A site that mixes exposed aromatic rings with glutamates poses a chemical problem: a binder has to cover the greasy surface without stranding charges away from water. Here that site belongs to an AraC effector-binding domain-containing protein from Bacillota, and the binder is a nanobody. Every structure and binding effect below is predicted by a model, and none is an experimental result.

The target sequence: MKFKVETLPNYRLAYVRRVGPYGSANIEVMEKLKKWAREKNLSSIILAIQQDNPETTLPEDCRFDACIVISEDYQIDNSICEGELAGGKYLAYEVKHTAEDIQEAYANIFIDLQMNGYQIDNKPILERYTEEMVNNHYCEICVPIKA

The starting nanobody: QLQLVESGGGLVQAGGSMRLSCAASGTSFILYMGWHRQAPGKQRELVARIDFGNTEYDDSVKGRFTISRDNTKNTVYLQMNSLKVEDTAVYYCAALVFLWYEGPSALIAYWGQGTQVTVSS

This is the structural model for those sequences.
Amino acid sequence: MKFKVETLPNYRLAYVRRVGPYGSANIEVMEKLKKWAREKNLSSIILAIQQDNPETTLPEDCRFDACIVISEDYQIDNSICEGELAGGKYLAYEVKHTAEDIQEAYANIFIDLQMNGYQIDNKPILERYTEEMVNNHYCEICVPIKA
Amino acid sequence: QLQLVESGGGLVQAGGSMRLSCAASGTSFILYMGWHRQAPGKQRELVARIDFGNTEYDDSVKGRFTISRDNTKNTVYLQMNSLKVEDTAVYYCAALVFLWYEGPSALIAYWGQGTQVTVSS
């Protein structure tokens, strides 16, 4: 499997948030974001972000964000939330959008972290989509690593 | 579904030692495992966490408790030495996994049913 170390810039985001237990409901949040983006004729990087660690955050308080990257000049209105993602180093894996391949990718990423002396940073893991990725049925898993 | 089964709890005198075990069964990839505890009238708190060789401990147990993971089994252990009365609590095993739901993955925490540790003076 291919992976890369990537330094992401700071991103400005438009996002849809659900507060509640993570699970299949995350799909509906992604669909709402994609609908909003289509209505705005916006094509950009989409990020699925689980902002909270369910080990230390009650299920009813967990925040799932479906995000699209917007330019600094984008005129955002009150139809969506606005936020940002701080930049940093990530280990990025390109993976087919299937249960088996996602599971295998997570295993390989953590093996590579250990073999190469990377350390996970205390930030959310990102699932990243571009138009090309969606069209070809794959995504990227981005694991934050310490500098 | 992932299931977690704790064992090894019980009664021990202060200054003594005890080892807890947690076996995970199921088909999920486990990101990391850990132990939490809840004393009467208190909130559940992290005790120790382990992933692929990296460990994290609450300050109150550093130097006394050691977490380890069996790489061939999804089993985590907590070795508790120099036990104190304030270590008395229900100890819960936790596992954190990513599950696929035909869309974005979901980060899920699974919990065991807990095992009582009682430290007597």

Residues are numbered sequentially along each chain, with no antibody scheme. Each mutant is built on the current lead, initially the starting nanobody, and compared with it.

The first mutant combines F98K and S105Q in CDR3. F98 rests against the target's Y106 and I125, while S105 hydrogen-bonds to its Q50 and E127. The pair ranks lower, and the model cannot place it reliably. Putting a charge on a hydrophobic patch is a plausible cost, though either substitution could be responsible.

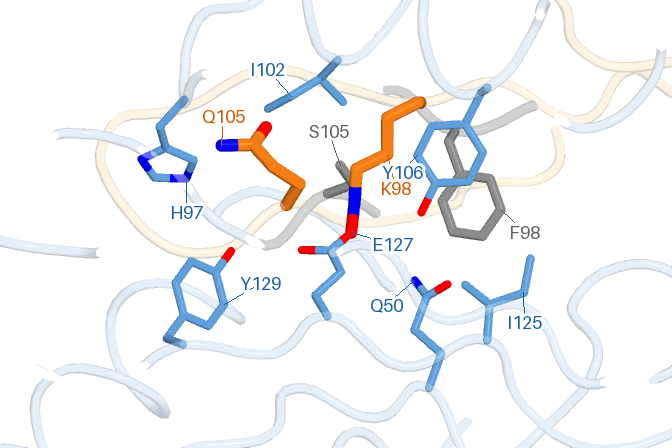
F98K and S105Q near target Q50, Y106, I125 and E127, with old side chains gray, new ones orange and target residues blue. Dashes in these pictures mark polar contacts in a single prediction; the text follows the consensus of the predictions, so the two can differ.

R49H and S105Y alter that same serine and a CDR2 arginine that forms a salt bridge with target E55. This mutant underperforms in silico, leaving no trustworthy structure. Histidine may be a poor stand-in for arginine, or tyrosine may crowd the serine's site.

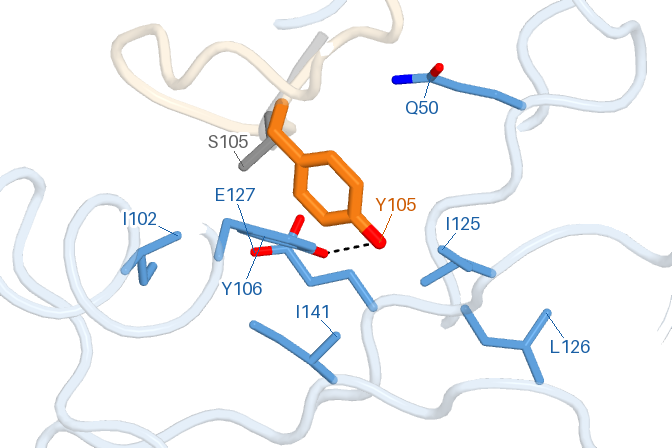
S105Y near target Q50, Y106 and E127.

T27L changes a CDR1 residue whose backbone bonds to target Q103, and L96N changes a CDR3 leucine lying on target P54. The ranking holds about level, and the lead stays. L27 only grazes Q103, while N96 hydrogen-bonds to target N53 and E55. Elsewhere, CDR2 gains contacts with target L113 and I120 but loses the R49 salt bridge, so gains and losses may cancel.

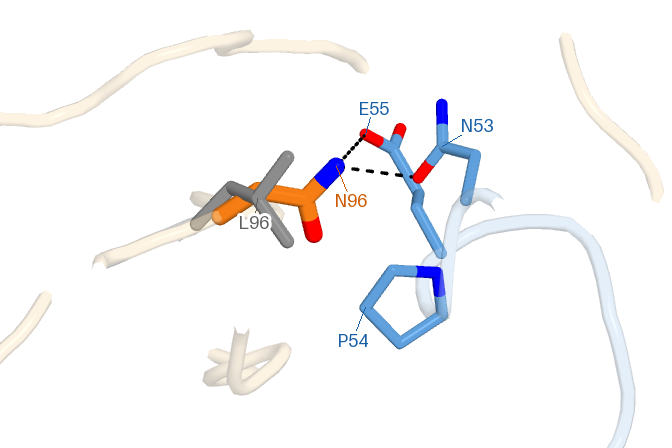
L96N beside target N53, P54 and E55.

R49S, on its own, shortens the arginine paired with target E55. It is expected to reduce affinity, and its binding geometry is uncertain. Since the previous mutant loses the salt bridge without a net penalty, arginine may contribute more than that one interaction.

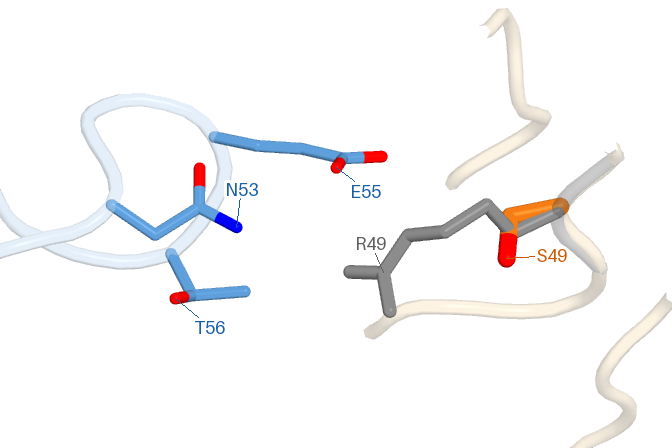
R49S laid onto the lead's pose, near target N53, E55 and T56.

I108W enlarges a CDR3 residue that leans on target Y22. The mutant ranks lower. There is no dependable pose to inspect, but tryptophan may be too bulky here.

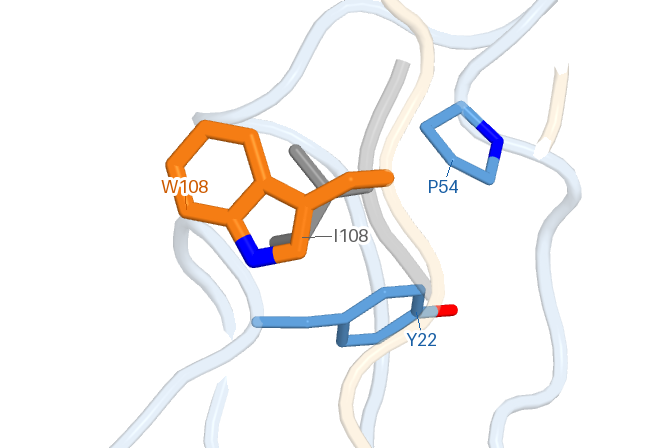
I108W near target Y22 and P54.

A106L and A109T replace two CDR3 alanines, the first against target Y22 and G23, the second against P54. Together they underperform in silico, with no clear docking arrangement. One or both positions may lie too close to the target's loops to take a larger group.

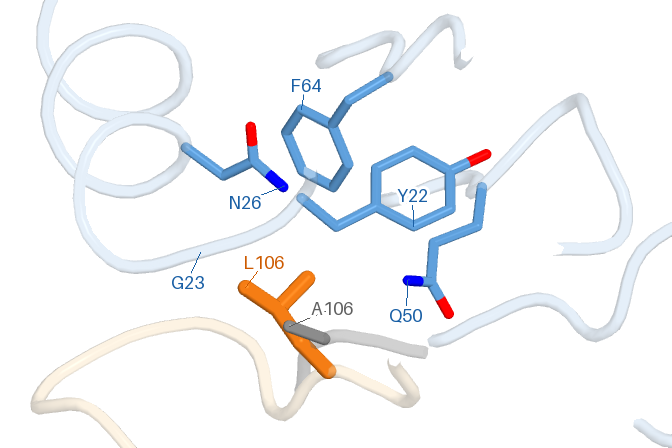
A106L among target Y22, G23, N26, Q50 and F64.

L96D and Y101D put acids where leucine touches target P54 and tyrosine covers target G23, S24 and I27. The combination is expected to reduce affinity, and the complex is poorly defined. Lost hydrophobic cover could explain this, as could repulsion between D96 and target E55.

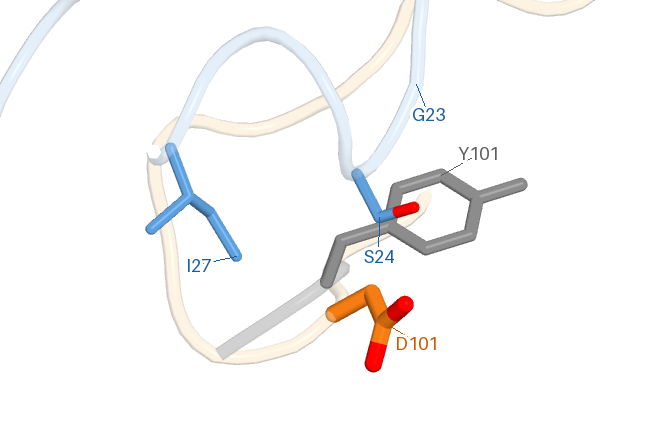
Y101D beside target G23, S24 and I27.

P104F and S105M change neighbors in CDR3. The proline sits against target N26, I27, M30 and F64, and the serine bonds to Q50 and E127. The mutant ranks about the same and is not kept. F104 trades I27 and M30 for Q50, while M105 gives up E127 and reaches target I102, Q103 and Y106. New packing may offset the lost hydrogen bonds.

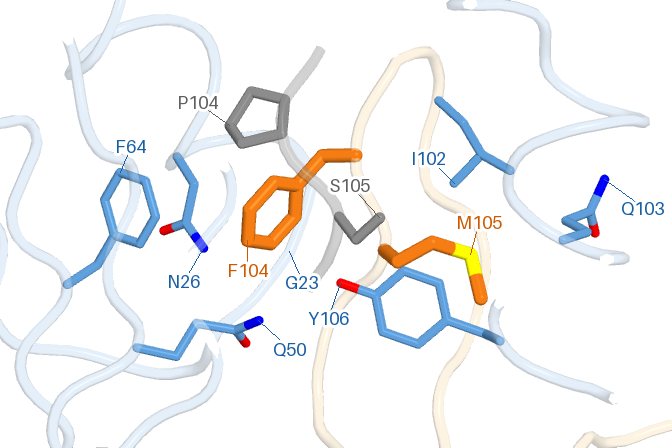
P104F and S105M with target N26, Q50, F64, I102 and Y106.

R49N and Y101H replace the partner of target E55 and the ring over target G23, S24 and I27. This pair ranks lower and cannot be positioned with confidence. The result resembles the other substitutions at 49, although histidine may contribute.

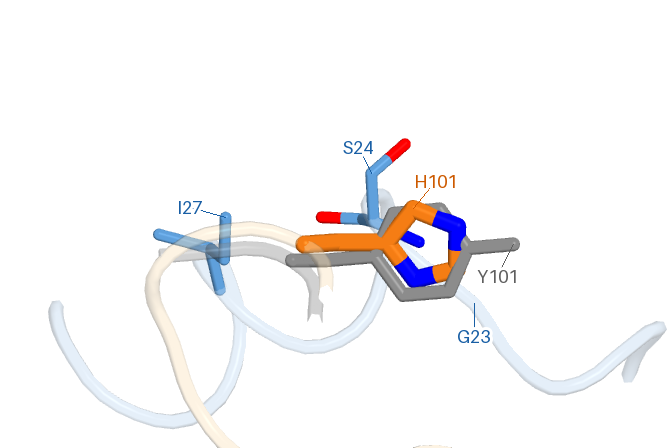
Y101H near target G23, S24 and I27.

P104V changes only the proline against target N26, I27, M30 and F64. It ranks far higher and becomes the current lead. Valine keeps N26, I27 and M30 but leaves F64, and binder S105 loses its backbone bond to target E127. These contacts do not explain so large a gain. Removing proline's ring may let the loop settle more comfortably while keeping a compact hydrophobic group in place.

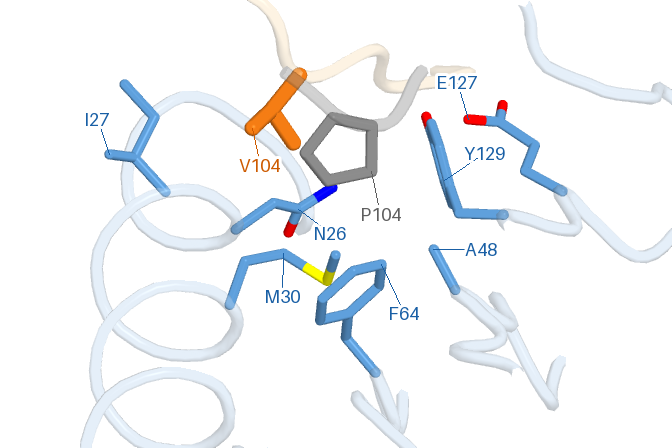
P104V among target N26, I27, M30 and F64.

L31Y in CDR1 and F52I in CDR2 replace residues that, in this lead's model, touch target Y106 and A107 respectively. The mutant underperforms in silico. The nanobody shifts: Y31 meets target F110, I120 and I125, while I52 meets F110, L113 and Q114. Binder Y32 and D51 lose their hold on F110, so the rearrangement may cost more than it returns.

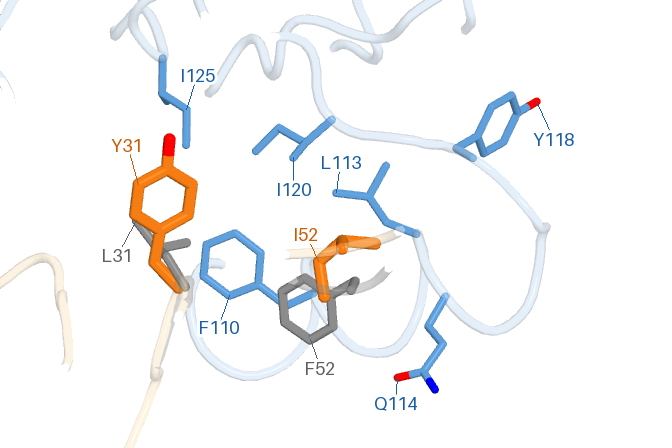
L31Y and F52I near target F110, L113, Q114 and I120, with the old binder laid onto the new pose.

F52R and F98L replace two phenylalanines, one on target A107 and the other on A99, I102, Q103 and Y106. The pair is expected to enhance affinity and is carried forward. R52 forms a salt bridge with target E104 and touches I111, while L98 keeps I102, Q103 and Y106. The CDR3 backbone also gains bonds to target E127 and Y129. Both charge pairing and a better-seated loop could contribute.

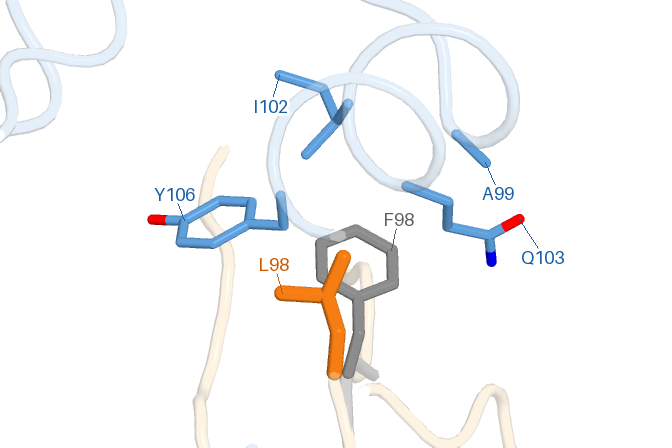
F98L against target A99, I102, Q103 and Y106.

L31Y returns, now with D51S in CDR2. The leucine contacts target Y106, and the aspartate lies against F110. This mutant outperforms the current lead in silico and replaces it. Y31 spans target Y106, I109 and F110, while S51 only brushes F110, which binder R49 and N54 now pack against. Broader aromatic cover or removing a charge beside the ring may help, and tyrosine's value seems to depend on its surroundings.

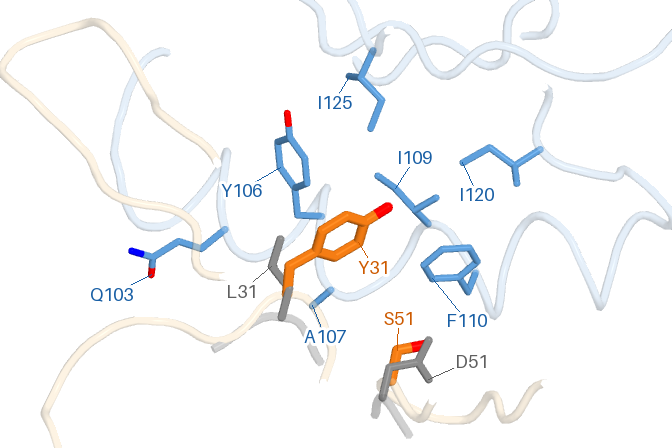
L31Y and D51S near target Y106, I109 and F110.

N54V replaces a CDR2 asparagine that touches target F110 and hydrogen-bonds to Q114, while I108V trims the residue on target Y22. Predicted affinity is essentially unchanged, and neither is retained. V54 lies against target F110, I111 and Q114, perhaps repaying the lost bond with packing, and V108 still reaches Y22.

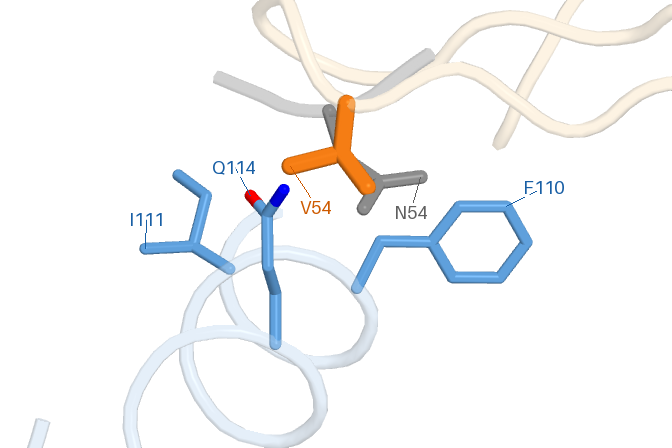
N54V beside target F110, I111 and Q114.

S51V and G103Q alter the serine at the edge of target F110 and a CDR3 glycine whose backbone bonds to target H97 and Y129. The mutant ranks lower. V51 packs against F110 and the new glutamine bonds to target E31 and K34, but the H97 bond disappears, as do CDR1 contacts with target A107 and I109. Glycine's flexibility may matter more than the added bonds.

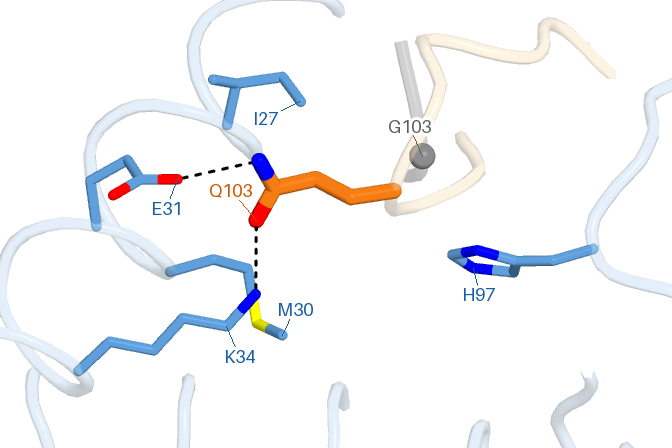
G103Q near target E31, K34 and H97.

R49Y replaces the arginine, which now rests on target F110. It ranks far lower, with no reliable placement. An aromatic neighbor makes tyrosine look reasonable, but this position appears to need arginine's flexible reach or its charge.

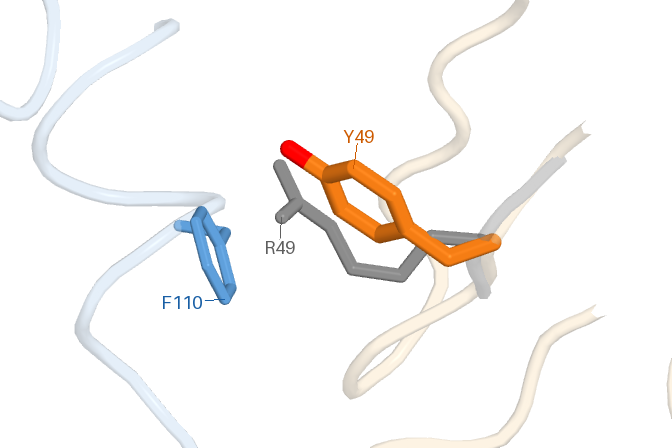
R49Y laid onto the lead's pose beside target F110.

Y31I and V104L change the ring on target Y106, I109 and F110 and the valine on N26, I27 and M30. The result is roughly a tie, so the lead stands. I31 keeps only Y106, whereas L104 adds target F64 and binder R49 regains its salt bridge with target E55. Those gains may balance the reduced CDR1 contact.

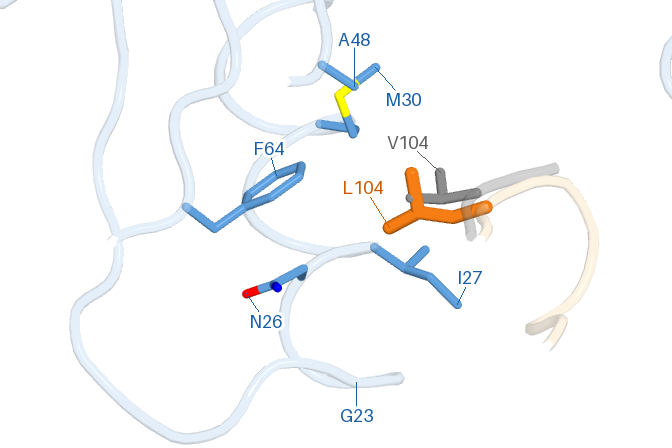
V104L among target N26, I27, M30 and F64.

Y101Q and I108V shrink the residues covering target G23, S24 and I27 and target Y22, respectively. The mutant performs about the same in silico and is not adopted. Q101 retains only I27, which binder E102 now also touches, and V108 keeps Y22. A neutral side chain that still reaches I27 may be enough at 101.

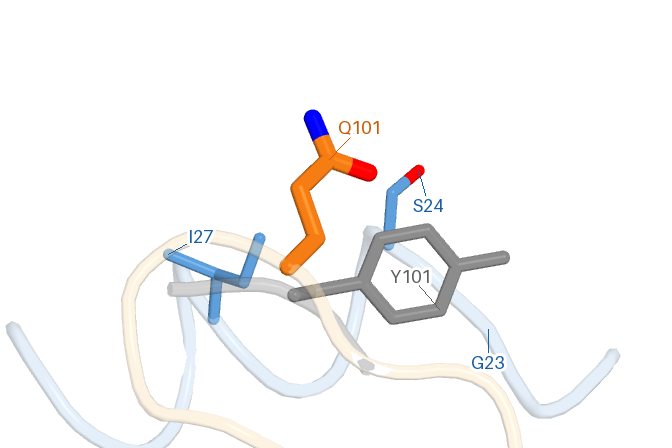
Y101Q beside target G23, S24 and I27.

The best design overall carries L31Y, D51S, F52R, F98L and P104V. It ranks far higher than the start, and its interface is predicted with confidence.

Its sequence: QLQLVESGGGLVQAGGSMRLSCAASGTSFIYYMGWHRQAPGKQRELVARISRGNTEYDDSVKGRFTISRDNTKNTVYLQMNSLKVEDTAVYYCAALVLLWYEGVSALIAYWGQGTQVTVSS

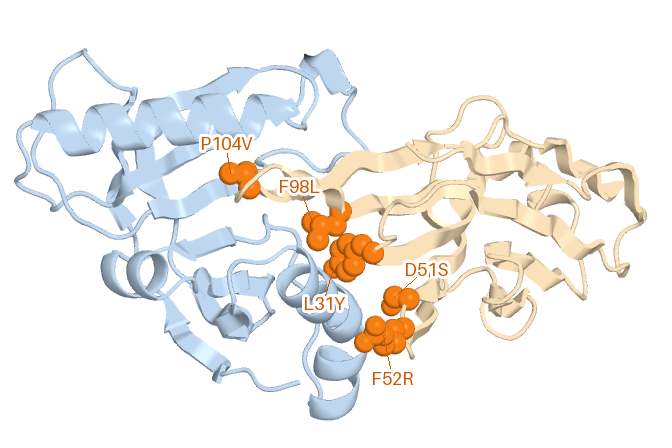
The final complex, with the target pale blue, the binder pale orange and side chains that differ from the start as orange spheres.

The predictions favor a binder whose CDR3 carries most of the interface. The clearest preference is for valine over proline at 104, against target N26, I27 and M30, with leucine apparently tolerated. Nearby, G103 and S105 supply hydrogen bonds, while L98 and W100 cover the surface around target I102. CDR1 and CDR2 grip the helix bearing target Y106 and F110. The favored combination there is an aromatic Y31, a small neutral S51, R52 opposite target E104, and R49 left intact, though the evidence for 31, 51, 52 and 98 comes from paired substitutions.

The predictions argue against replacing R49, since every mutant that does so ranks lower, and against tryptophan at 108, where isoleucine or valine fits. More tentatively, they disfavor charges at 96, 98 and 101 and added bulk at 103, 106 and 109.